User: A glutamate on a helix, with two more close by, marks this site on HybE, a [NiFe]-hydrogenase assembly chaperone from Rhodomicrobium. The binder is an antibody Fv.

Target: MSEAQADEAAAVARRLEAVFERIHATRMADVPLLNPRLVVAAVGPRDVGRLWLAVLVTPWFINAMLLPKTAEDVESWGEAPSGAKISHALPAGMFEFIAGGEAGLGPYRMCSLFSPVTQFEDQTAALIAAESALAALLDSGHHPDAEAARRKPQLSRRGLIFGRAPESGDSSSGDPA

Starting design: VH: EVQLQQSGAELVKPGASVKLSCTASGFDDPWYFMHWVKQRPEQGLEWIGRILAVLDSTKYDPKFQGKATITADTSSNSAYLQLSSLTSEDTAVYYCSRREPVERGDYWGQGTLVTVSA VL: DIQMTQSPSSLSASLGGKVTITCKASQDLDKSLAWYQHKPGKGPRLLIHYASYSAPGIPSRFSGSGSGRDYSFSISNLEPEDIATYYCLQRRNPYTFGGGTKLEIK

Backbone model:
């Protein structure tokens, strides 16, 4: 990663954290399934071609987050309805993401890894899980081409990557592969 | 209350340049596009281009490549359209438009008349 | 370049009536199409985005539909303030306005 790329990644991480800290303090202040031992923290992001990939730890979820690097993707991702399901190719394979967005952050796509997060005893445990998740998503041993060559692409559900969390969501409808 | 205020009318000579401004007030999301749109007398709307202010990323319709330059200044909450080498074909009303991709807001200024006359 | 053909170029209708305007694109827009109202002396006003979603504060009598290359926009229960020129805008790549439809109410 170049020095300029590292600066951009750090700025993206700070932006993610600032926005979700605000959400924690406002919209999530009284939600009953929060883990009070966790704080908002972004692991990564890492450059995955045209996108940034991060794993975001919060008191209510640990999610993979995709963020656009270009204005073209900000435009097109902003057109899609919230909650739309989109498949993305990552080094580890094809994954289903949900369209979202926040003021101060722009449009993004997310994939649930752990929800709820009450199983984590402290921030260190959550960060270890998030770091392992990011590494697994970047492990090209699960690349879609490799899976396609051996068997039909298996739509990766969020839980299959990080300890088999409950499955949710459609695995096949995204367009960009 | 949100508003886009555009600069006043311009009367300019052929060959000159002009810089139009669009100042936003009441907005708090830095993730926005600022678009510029041209309307010649008795004609339809033409898209000129846009900037995504956060990324300082511009895109232009090919017809305006080299004619138009779009910039933004986040410290003054303003966007600018510079038109160079003016001709009578540049006589038009120019609109700015702010688009917010997350909340899907779409806001327009009042328009600025540019008249190019010898 | 994506070309947009908007029809009709003008139309006249009665108060309380309904009108329909169409836009046809030279390429698939994947619903990246918006509808605007434009009155003299004011900036354009977004009515419909993503083919069928109302912009904030837009009355339900304005509606849009379509997919692929073919899109429609309707105004029901016409009111005097609906006198305007209406434009479609493709937002797929790059942006292109349709030619416009002048609406008069008689």
């Amino acid at each position: 990663m170049s020095e300029a790329q590292a600066d951009e990644a750090a700025a993206v991480a700070r932006r993610l954290e600032a926005v979700f800290e605000r959400i924690h303090a406002t919209r999530m202040a009284d939600v009953p399934l929060l883990n009070p031992r966790l704080v908002v923290a972004a692991v990564g992001p890492r450059d995955v071609g045209r996108l940034w990939l991060a794993v975001l730890v919060t008191p209510w979820f640990i999610n993979a987050m995709l963020l656009p690097k270009t204005a073209e993707d900000v435009e097109s991702w902003g057109e899609a309805p919230s909650g739309a399901k989109i498949s993305h190719a990552l080094p580890a394979g094809m994954f289903e993401f949900i369209a979202g967005g926040e003021a101060g952050l722009g449009p993004y796509r997310m994939c649930s890894l752990f929800s709820p997060v009450t199983q984590f005893e402290d921030q260190t445990a959550a960060l270890i899980a998030a770091e392992s998740a990011l590494a697994a998503l970047l492990d090209s041993g699960h690349h879609p081409d490799a899976e396609a060559a051996r068997r039909k692409p298996q739509l990766s559900r969020r839980g299959l990557i990080f300890g088999r969390a409950p499955e949710s969501g459609d695995s096949s409808s995204g367009d960009p592969a | 209350e949100v508003q886009l205020q555009q600069s006043g009318a311009e009367l300019v000579k052929p060959g000159a340049s002009v810089k139009l401004s669009c100042t936003a007030s009441g907005f708090d999301d830095p993730w926005y596009f600022m678009h510029w749109v041209k309307q010649r007398p008795e004609q339809g709307l033409e898209w000129i281009g846009r900037i995504l202010a956060v990324l300082d990323s511009t895109k232009y319709d090919p017809k305006f490549q080299g004619k138009a330059t779009i910039t933004a200044d986040t410290s003054s909450n303003s966007a600018y359209l510079q038109l160079s080498s003016l001709t009578s074909e540049d006589t038009a009303v120019y609109y700015c438009s702010r688009r917010e991709p997350v909340e899907r807001g779409d806001y327009w200024g009042q328009g600025t008349l540019v008249t190019v006359s010898a | 370049d994506i070309q947009m053909t908007q029809s009709p170029s003008s139309l006249s209708a009665s108060l309380g009536g309904k009108v329909t305007i169409t836009c046809k694109a030279s390429q698939d827009l994947d619903k990246s199409l918006a509808w605007y109202q434009h009155k003299p002396g004011k900036g354009p006003r977004l009515l419909i985005h993503y083919a069928s979603y109302s912009a904030p504060g837009i009355p339900s009598r304005f509606s849009g539909s379509g997919s692929g290359r073919d899109y429609s926009f309707s105004i029901s229960n016409l009111e005097p303030e609906d006198i305007a020129t209406y434009y479609c805008l493709q937002r797929r790549n790059p942006y292109t306005f349709g030619g416009g439809t002048k609406l008069e109410i008689k």

How do they meet?

Expert: VH Phe33 and VL Tyr95 meet that glutamate, the target's Glu75, while VH Trp31 lies against Val74 and the Gly104 loop. Binder residues carry VH or VL, the rest are HybE's, and numbering is sequential along each chain. Every structure and every gain, loss or tie here is computed, not measured.

User: Would I regret ordering VH Phe33→Trp, VH Ser57→Tyr and VL Tyr53→Trp?

Expert: Probably; predicted binding gets much worse. VH Phe33 originally fits against Ala71, Val74 and Glu75, VH Ser57 grazes Ala71, and VL Tyr53 rests on Pro81. All three swaps add bulk, so crowding is possible, but the candidate has no reliable placement to check.

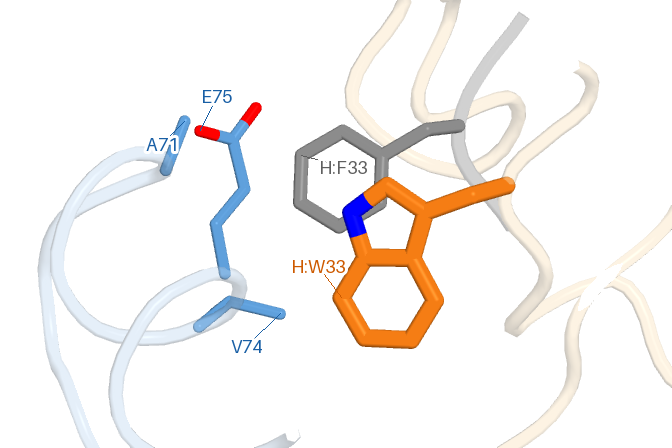
VH Phe33→Trp beside Ala71, Val74 and Glu75, with the old side chain gray, the new one orange and target residues blue. These views use one predicted model apiece and draw its polar contacts as dashes; the text follows the consensus of the predictions, so the two can differ.

User: How would binding shift with VH Phe33→Asp and VL Tyr95→Met?

Expert: It would likely weaken sharply. The aspartate replaces a ring with a negative charge beside Glu75, which probably repels it. The methionine loses the tyrosine's hydrogen bond to Glu75, although VL Asn93 supplies another, and VH Arg50 loses its salt bridge to Glu72.

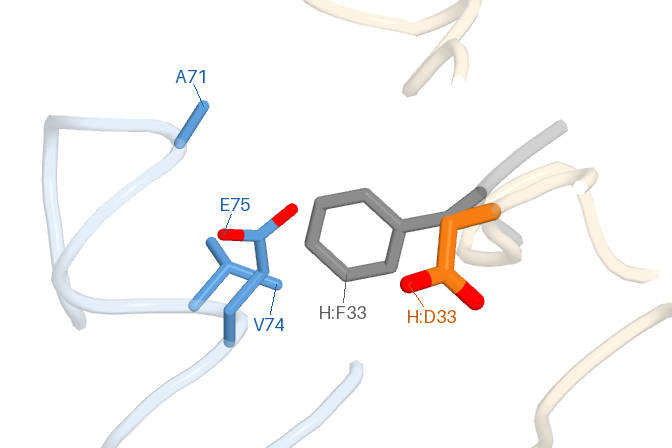
VH Phe33→Asp with Ala71, Val74 and Glu75.

User: Is a candidate with VH His35→Phe, VH Arg50→Leu and VL Tyr50→Arg stronger or weaker?

Expert: Far weaker, the prediction suggests. VH His35 only skims Glu75, but leucine cannot keep VH Arg50's bridge to Glu72, and arginine removes the VL ring lying on Glu79 and Pro81. The new arrangement is too uncertain to apportion blame.

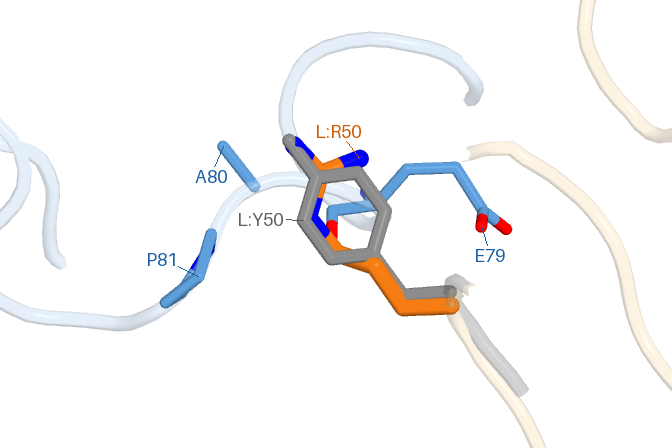
VL Tyr50→Arg, laid onto the earlier design's pose, with Glu79, Ala80 and Pro81.

User: Would VH Asp29→Asn, VH Phe33→Ile and VH Arg104→Ser mature affinity?

Expert: No, predicted affinity erodes badly. Asparagine still touches Ala103 but drops the hydrogen bond to the target's Gly104 backbone. Isoleucine keeps Glu75 but misses Ala71 and Val74. Serine appears too short for the arginine's hydrogen bonds to the Gly78 and Ala80 backbone.

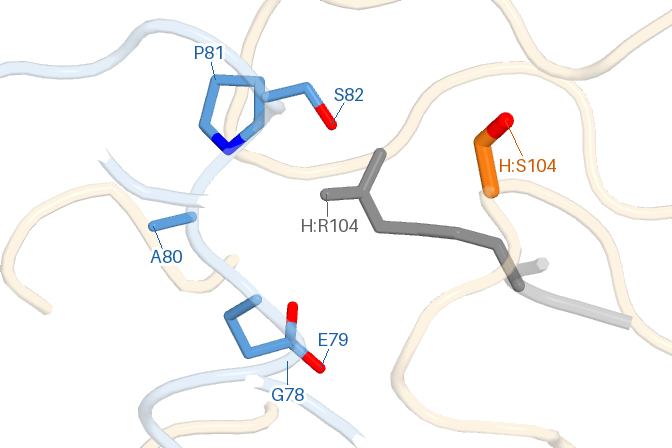
VH Arg104→Ser beside the stretch from Gly78 to Ser82.

User: Does the binder do better with VH Leu55→Asp and VH Arg104→Pro?

Expert: No, it is predicted to bind much worse. Aspartate gives up the leucine's contact with Thr70, and proline cannot donate hydrogen bonds to Gly78 or Ala80. VH Arg99 picks up the Gly78 backbone, apparently without making up the loss.

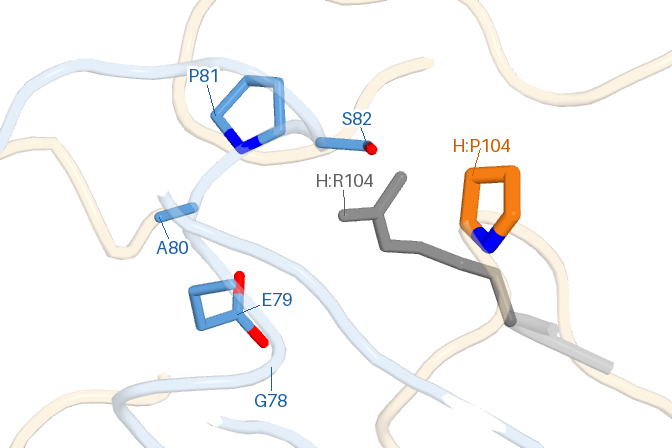
VH Arg104→Pro near Gly78, Glu79 and Ala80.

User: Are VH Arg50→Gly and VH Arg104→Ser swaps I'd regret?

Expert: Probably; modelled binding falls steeply. The Glu72 bridge and both backbone bonds go, neither replacement holds the target, and the binder shifts. Removing two positive charges plausibly hurts on so acidic a surface.

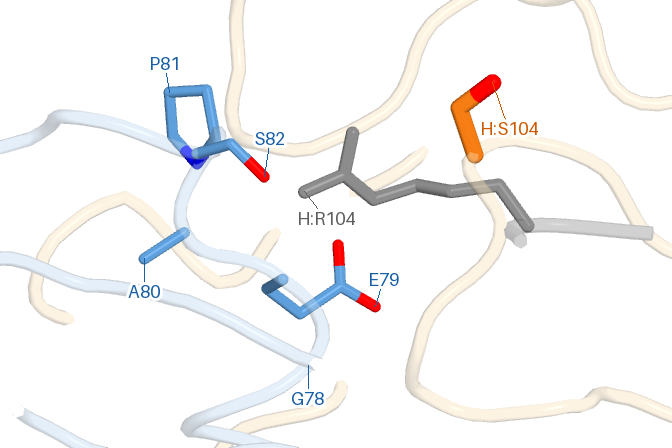
VH Arg104→Ser with Gly78, Ala80 and their neighbors.

User: How would binding move with VH Arg104→Tyr and VL Tyr53→His?

Expert: It would probably not shift, so the starting sequence remains the working design. The new tyrosine only brushes Gly78, Ala80, Pro81 and Ser82, and the histidine touches Pro81 more lightly than its predecessor. The arginine's backbone bonds therefore look dispensable, perhaps provided a large side chain occupies the space.

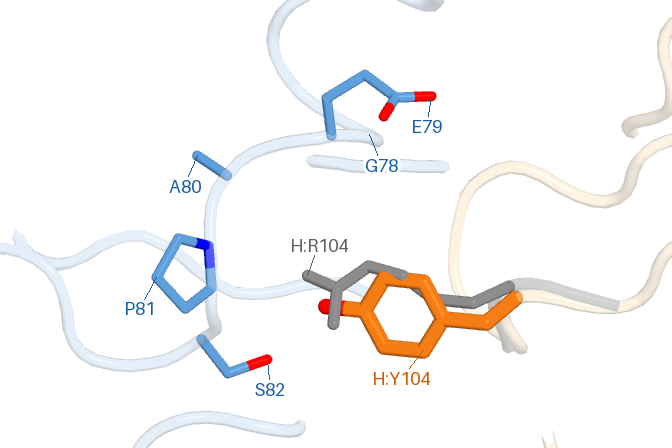
VH Arg104→Tyr alongside Gly78, Ala80, Pro81 and Ser82.

User: Stronger or weaker with VH Pro30→Gly, VH Leu55→Asp and VH Pro101→Arg?

Expert: Much weaker, by prediction. Beforehand, VH Pro30 grazes Gly104, VH Leu55 meets Thr70, and VH Pro101 nestles against Val74 and Pro107. Glycine may loosen its loop, and charges may suit the other spots poorly, but no dependable pose emerges to confirm this.

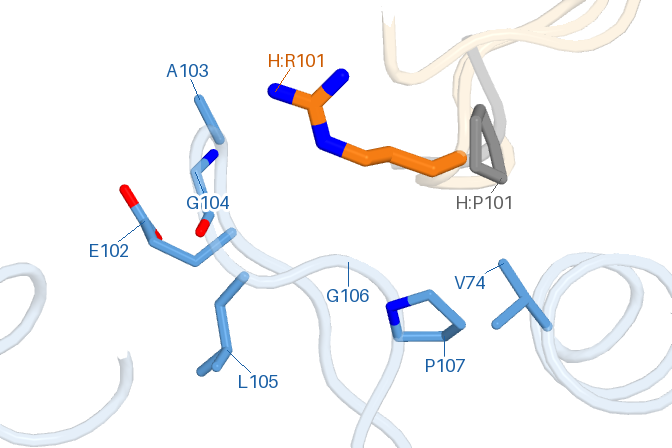
VH Pro101→Arg near Val74 and the stretch from Glu102 to Pro107.

User: Do VH Asp29→Phe and VH Leu55→Thr count as affinity maturation?

Expert: No, computed affinity drops heavily. Phenylalanine's side chain cannot replace the aspartate's bond to Gly104, and threonine offers Thr70 less nonpolar surface. With the binder's position unresolved, both explanations are tentative.

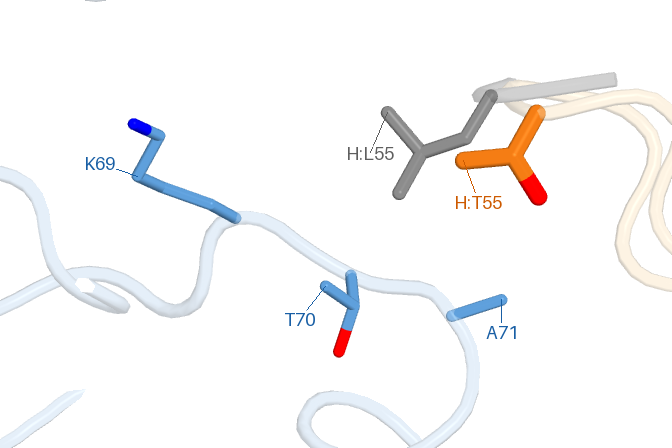
VH Leu55→Thr with Lys69, Thr70 and Ala71.

User: Is binding better with VH Leu52→Phe and VL Tyr95→His?

Expert: Yes, it is predicted to be better, and this becomes the working design. Phenylalanine covers Ala71 and Val74 as leucine does, perhaps more fully. Histidine keeps the hydrogen bond to Glu75 with less surrounding contact. The partners hardly change, so the contacts don't settle why the pair helps.

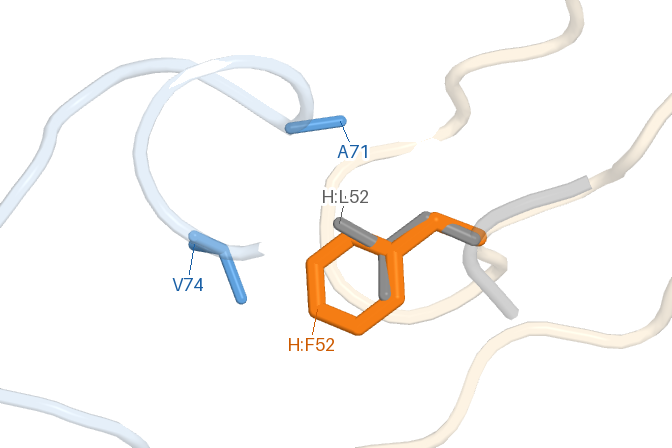
VH Leu52→Phe with Ala71 and Val74, the old binder laid onto the new pose.

User: Would I regret adding VH Val54→Leu, VH Leu55→Trp and VH Arg104→Lys?

Expert: No, predicted binding improves, and all three join the working design. Where VH Leu55 reaches only Thr70, tryptophan spreads across Lys69, Thr70, Ala71 and Val74. Lysine keeps the Gly78 and Ala80 backbone bonds, though not a bridge the arginine makes to Glu167 in the preceding design. VH position 54 stays clear of the target, and VH Arg50 gains a bridge to Glu75. The broad ring is a plausible contributor, but its effect isn't isolated.

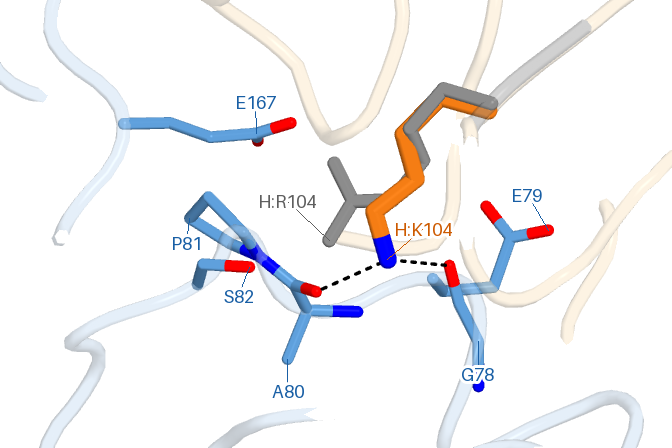
VH Arg104→Lys with Gly78, Ala80 and Glu167.

User: What happens to binding with VH Asp28→Thr, VL Asp30→Ser and VL Ser32→Thr?

Expert: It probably stays put, as does the working design. The first two positions make no lasting target contact before or after, and VL position 32 merely skims Glu79 either way.

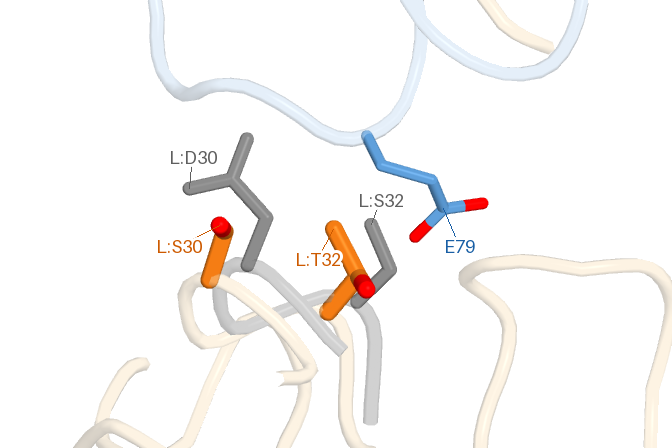
VL Ser32→Thr and VL Asp30→Ser, shown with Glu79.

User: Do VH Pro101→Val and VL Arg91→Lys make a stronger or weaker candidate?

Expert: Neither; it seems equivalent in the model and isn't adopted. Valine keeps Val74 and Pro107, and lysine preserves the salt bridge to Glu79, so each repeats its predecessor's chemistry. VH Trp31 gains contact with Pro107 as VH Val102 loses it.

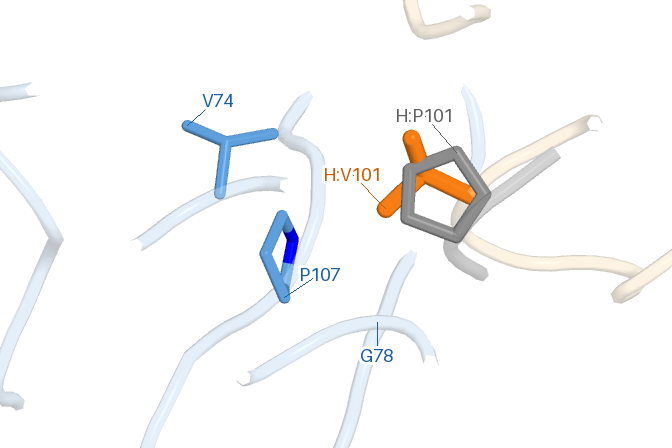
VH Pro101→Val with Val74, Gly78 and Pro107.

User: Would VH Ala53→Pro, VH Pro101→Val and VL Ser32→Thr mature affinity?

Expert: No, predicted affinity stays flat, and none is kept. VH position 53 remains off the target, and valine again stands in against Val74 and Pro107. The threonine now leans on Glu79, without evident benefit.

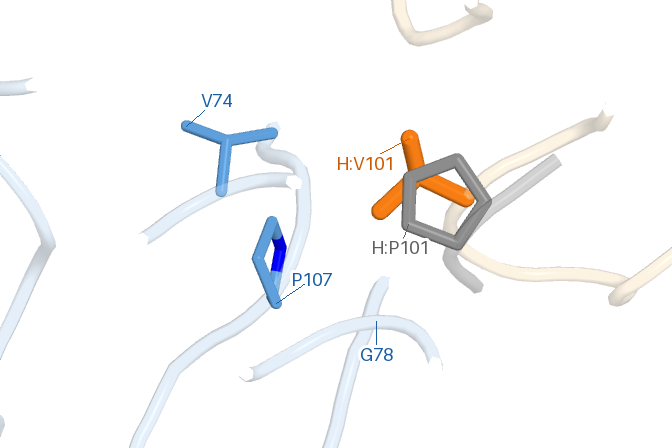
VH Pro101→Val beside Val74, Gly78 and Pro107.

User: Does it bind better with VH Pro101→Val and VL Pro94→Gly?

Expert: No, about the same is expected, leaving the working design unchanged. VL position 94 has no stable target contact as either residue. Valine holds the same partners, suggesting that a compact nonpolar side chain suffices at VH position 101.

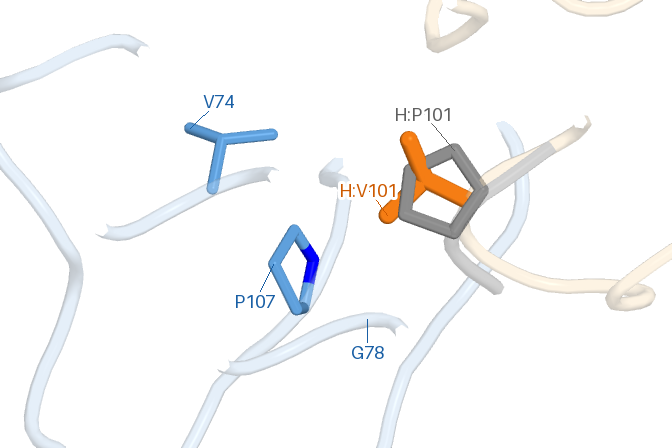
VH Pro101→Val near Val74, Gly78 and Pro107.

User: Would I regret VH Phe52→Met, VH Val102→Tyr and VL His95→Lys?

Expert: Probably; predicted binding gets worse, so they are dropped. Methionine retains Ala71 and Val74, tyrosine trades Pro107 for Ala103, and lysine turns the Glu75 hydrogen bond into a salt bridge. However, the binder shifts and VH Lys104 loses both backbone bonds, which may outweigh the new charge pair.

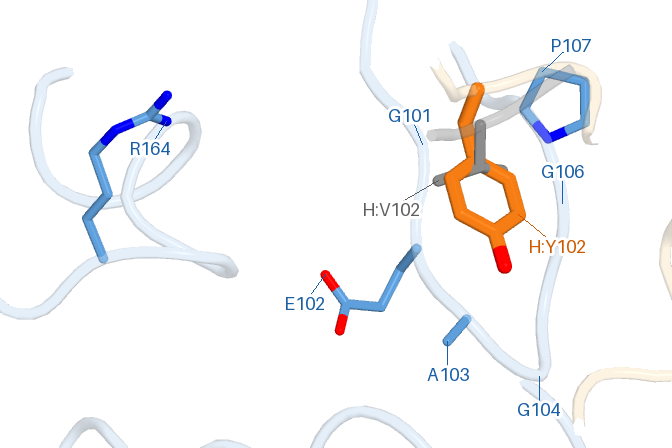
VH Val102→Tyr with Gly101, Glu102, Ala103, Gly106 and Pro107.

User: Which design comes out best, and what does this target want?

Expert: The best carries VH Leu52→Phe, VH Val54→Leu, VH Leu55→Trp, VH Arg104→Lys and VL Tyr95→His. It is predicted to bind far better than the start, with a confidently modelled interface.

Final design: VH: EVQLQQSGAELVKPGASVKLSCTASGFDDPWYFMHWVKQRPEQGLEWIGRIFALWDSTKYDPKFQGKATITADTSSNSAYLQLSSLTSEDTAVYYCSRREPVEKGDYWGQGTLVTVSA VL: DIQMTQSPSSLSASLGGKVTITCKASQDLDKSLAWYQHKPGKGPRLLIHYASYSAPGIPSRFSGSGSGRDYSFSISNLEPEDIATYYCLQRRNPHTFGGGTKLEIK

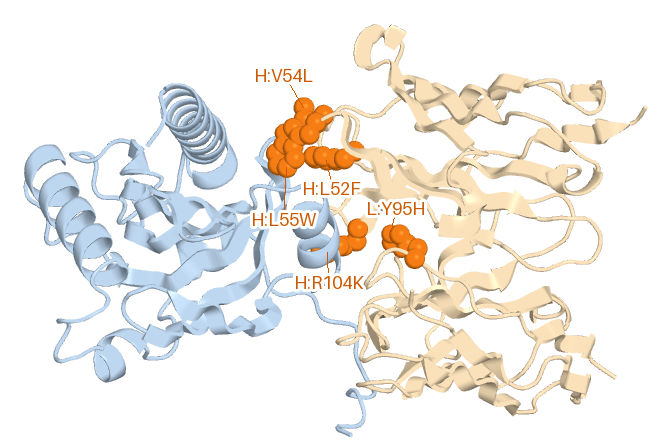
The whole final complex, target pale blue and binder pale orange, with side chains that differ from the start as orange spheres.

The predictions favor aromatic cover around Ala71 and Val74 from VH Phe33, VH Phe52 and VH Trp55. VH Trp31, never varied, and VH Asp29 hydrogen-bond to the Gly104 backbone, while compact nonpolar residues at VH positions 101 and 102 lie along the same target loop.

The glutamates appear to want complementary partners: VH Arg50 for Glu72 and Glu75, a hydrogen-bonding ring at VL position 95 for Glu75, and arginine or lysine at VL position 91 for Glu79. A long side chain suits VH position 104, beside Gly78 and Ala80.

Since the swaps all come in groups, individual blame is uncertain. Still, the predictions argue against negative charge beside Glu75, replacing VH Asp29, VH Phe33 or VH Arg50, small polar residues at VH position 55, and serine or proline at VH position 104.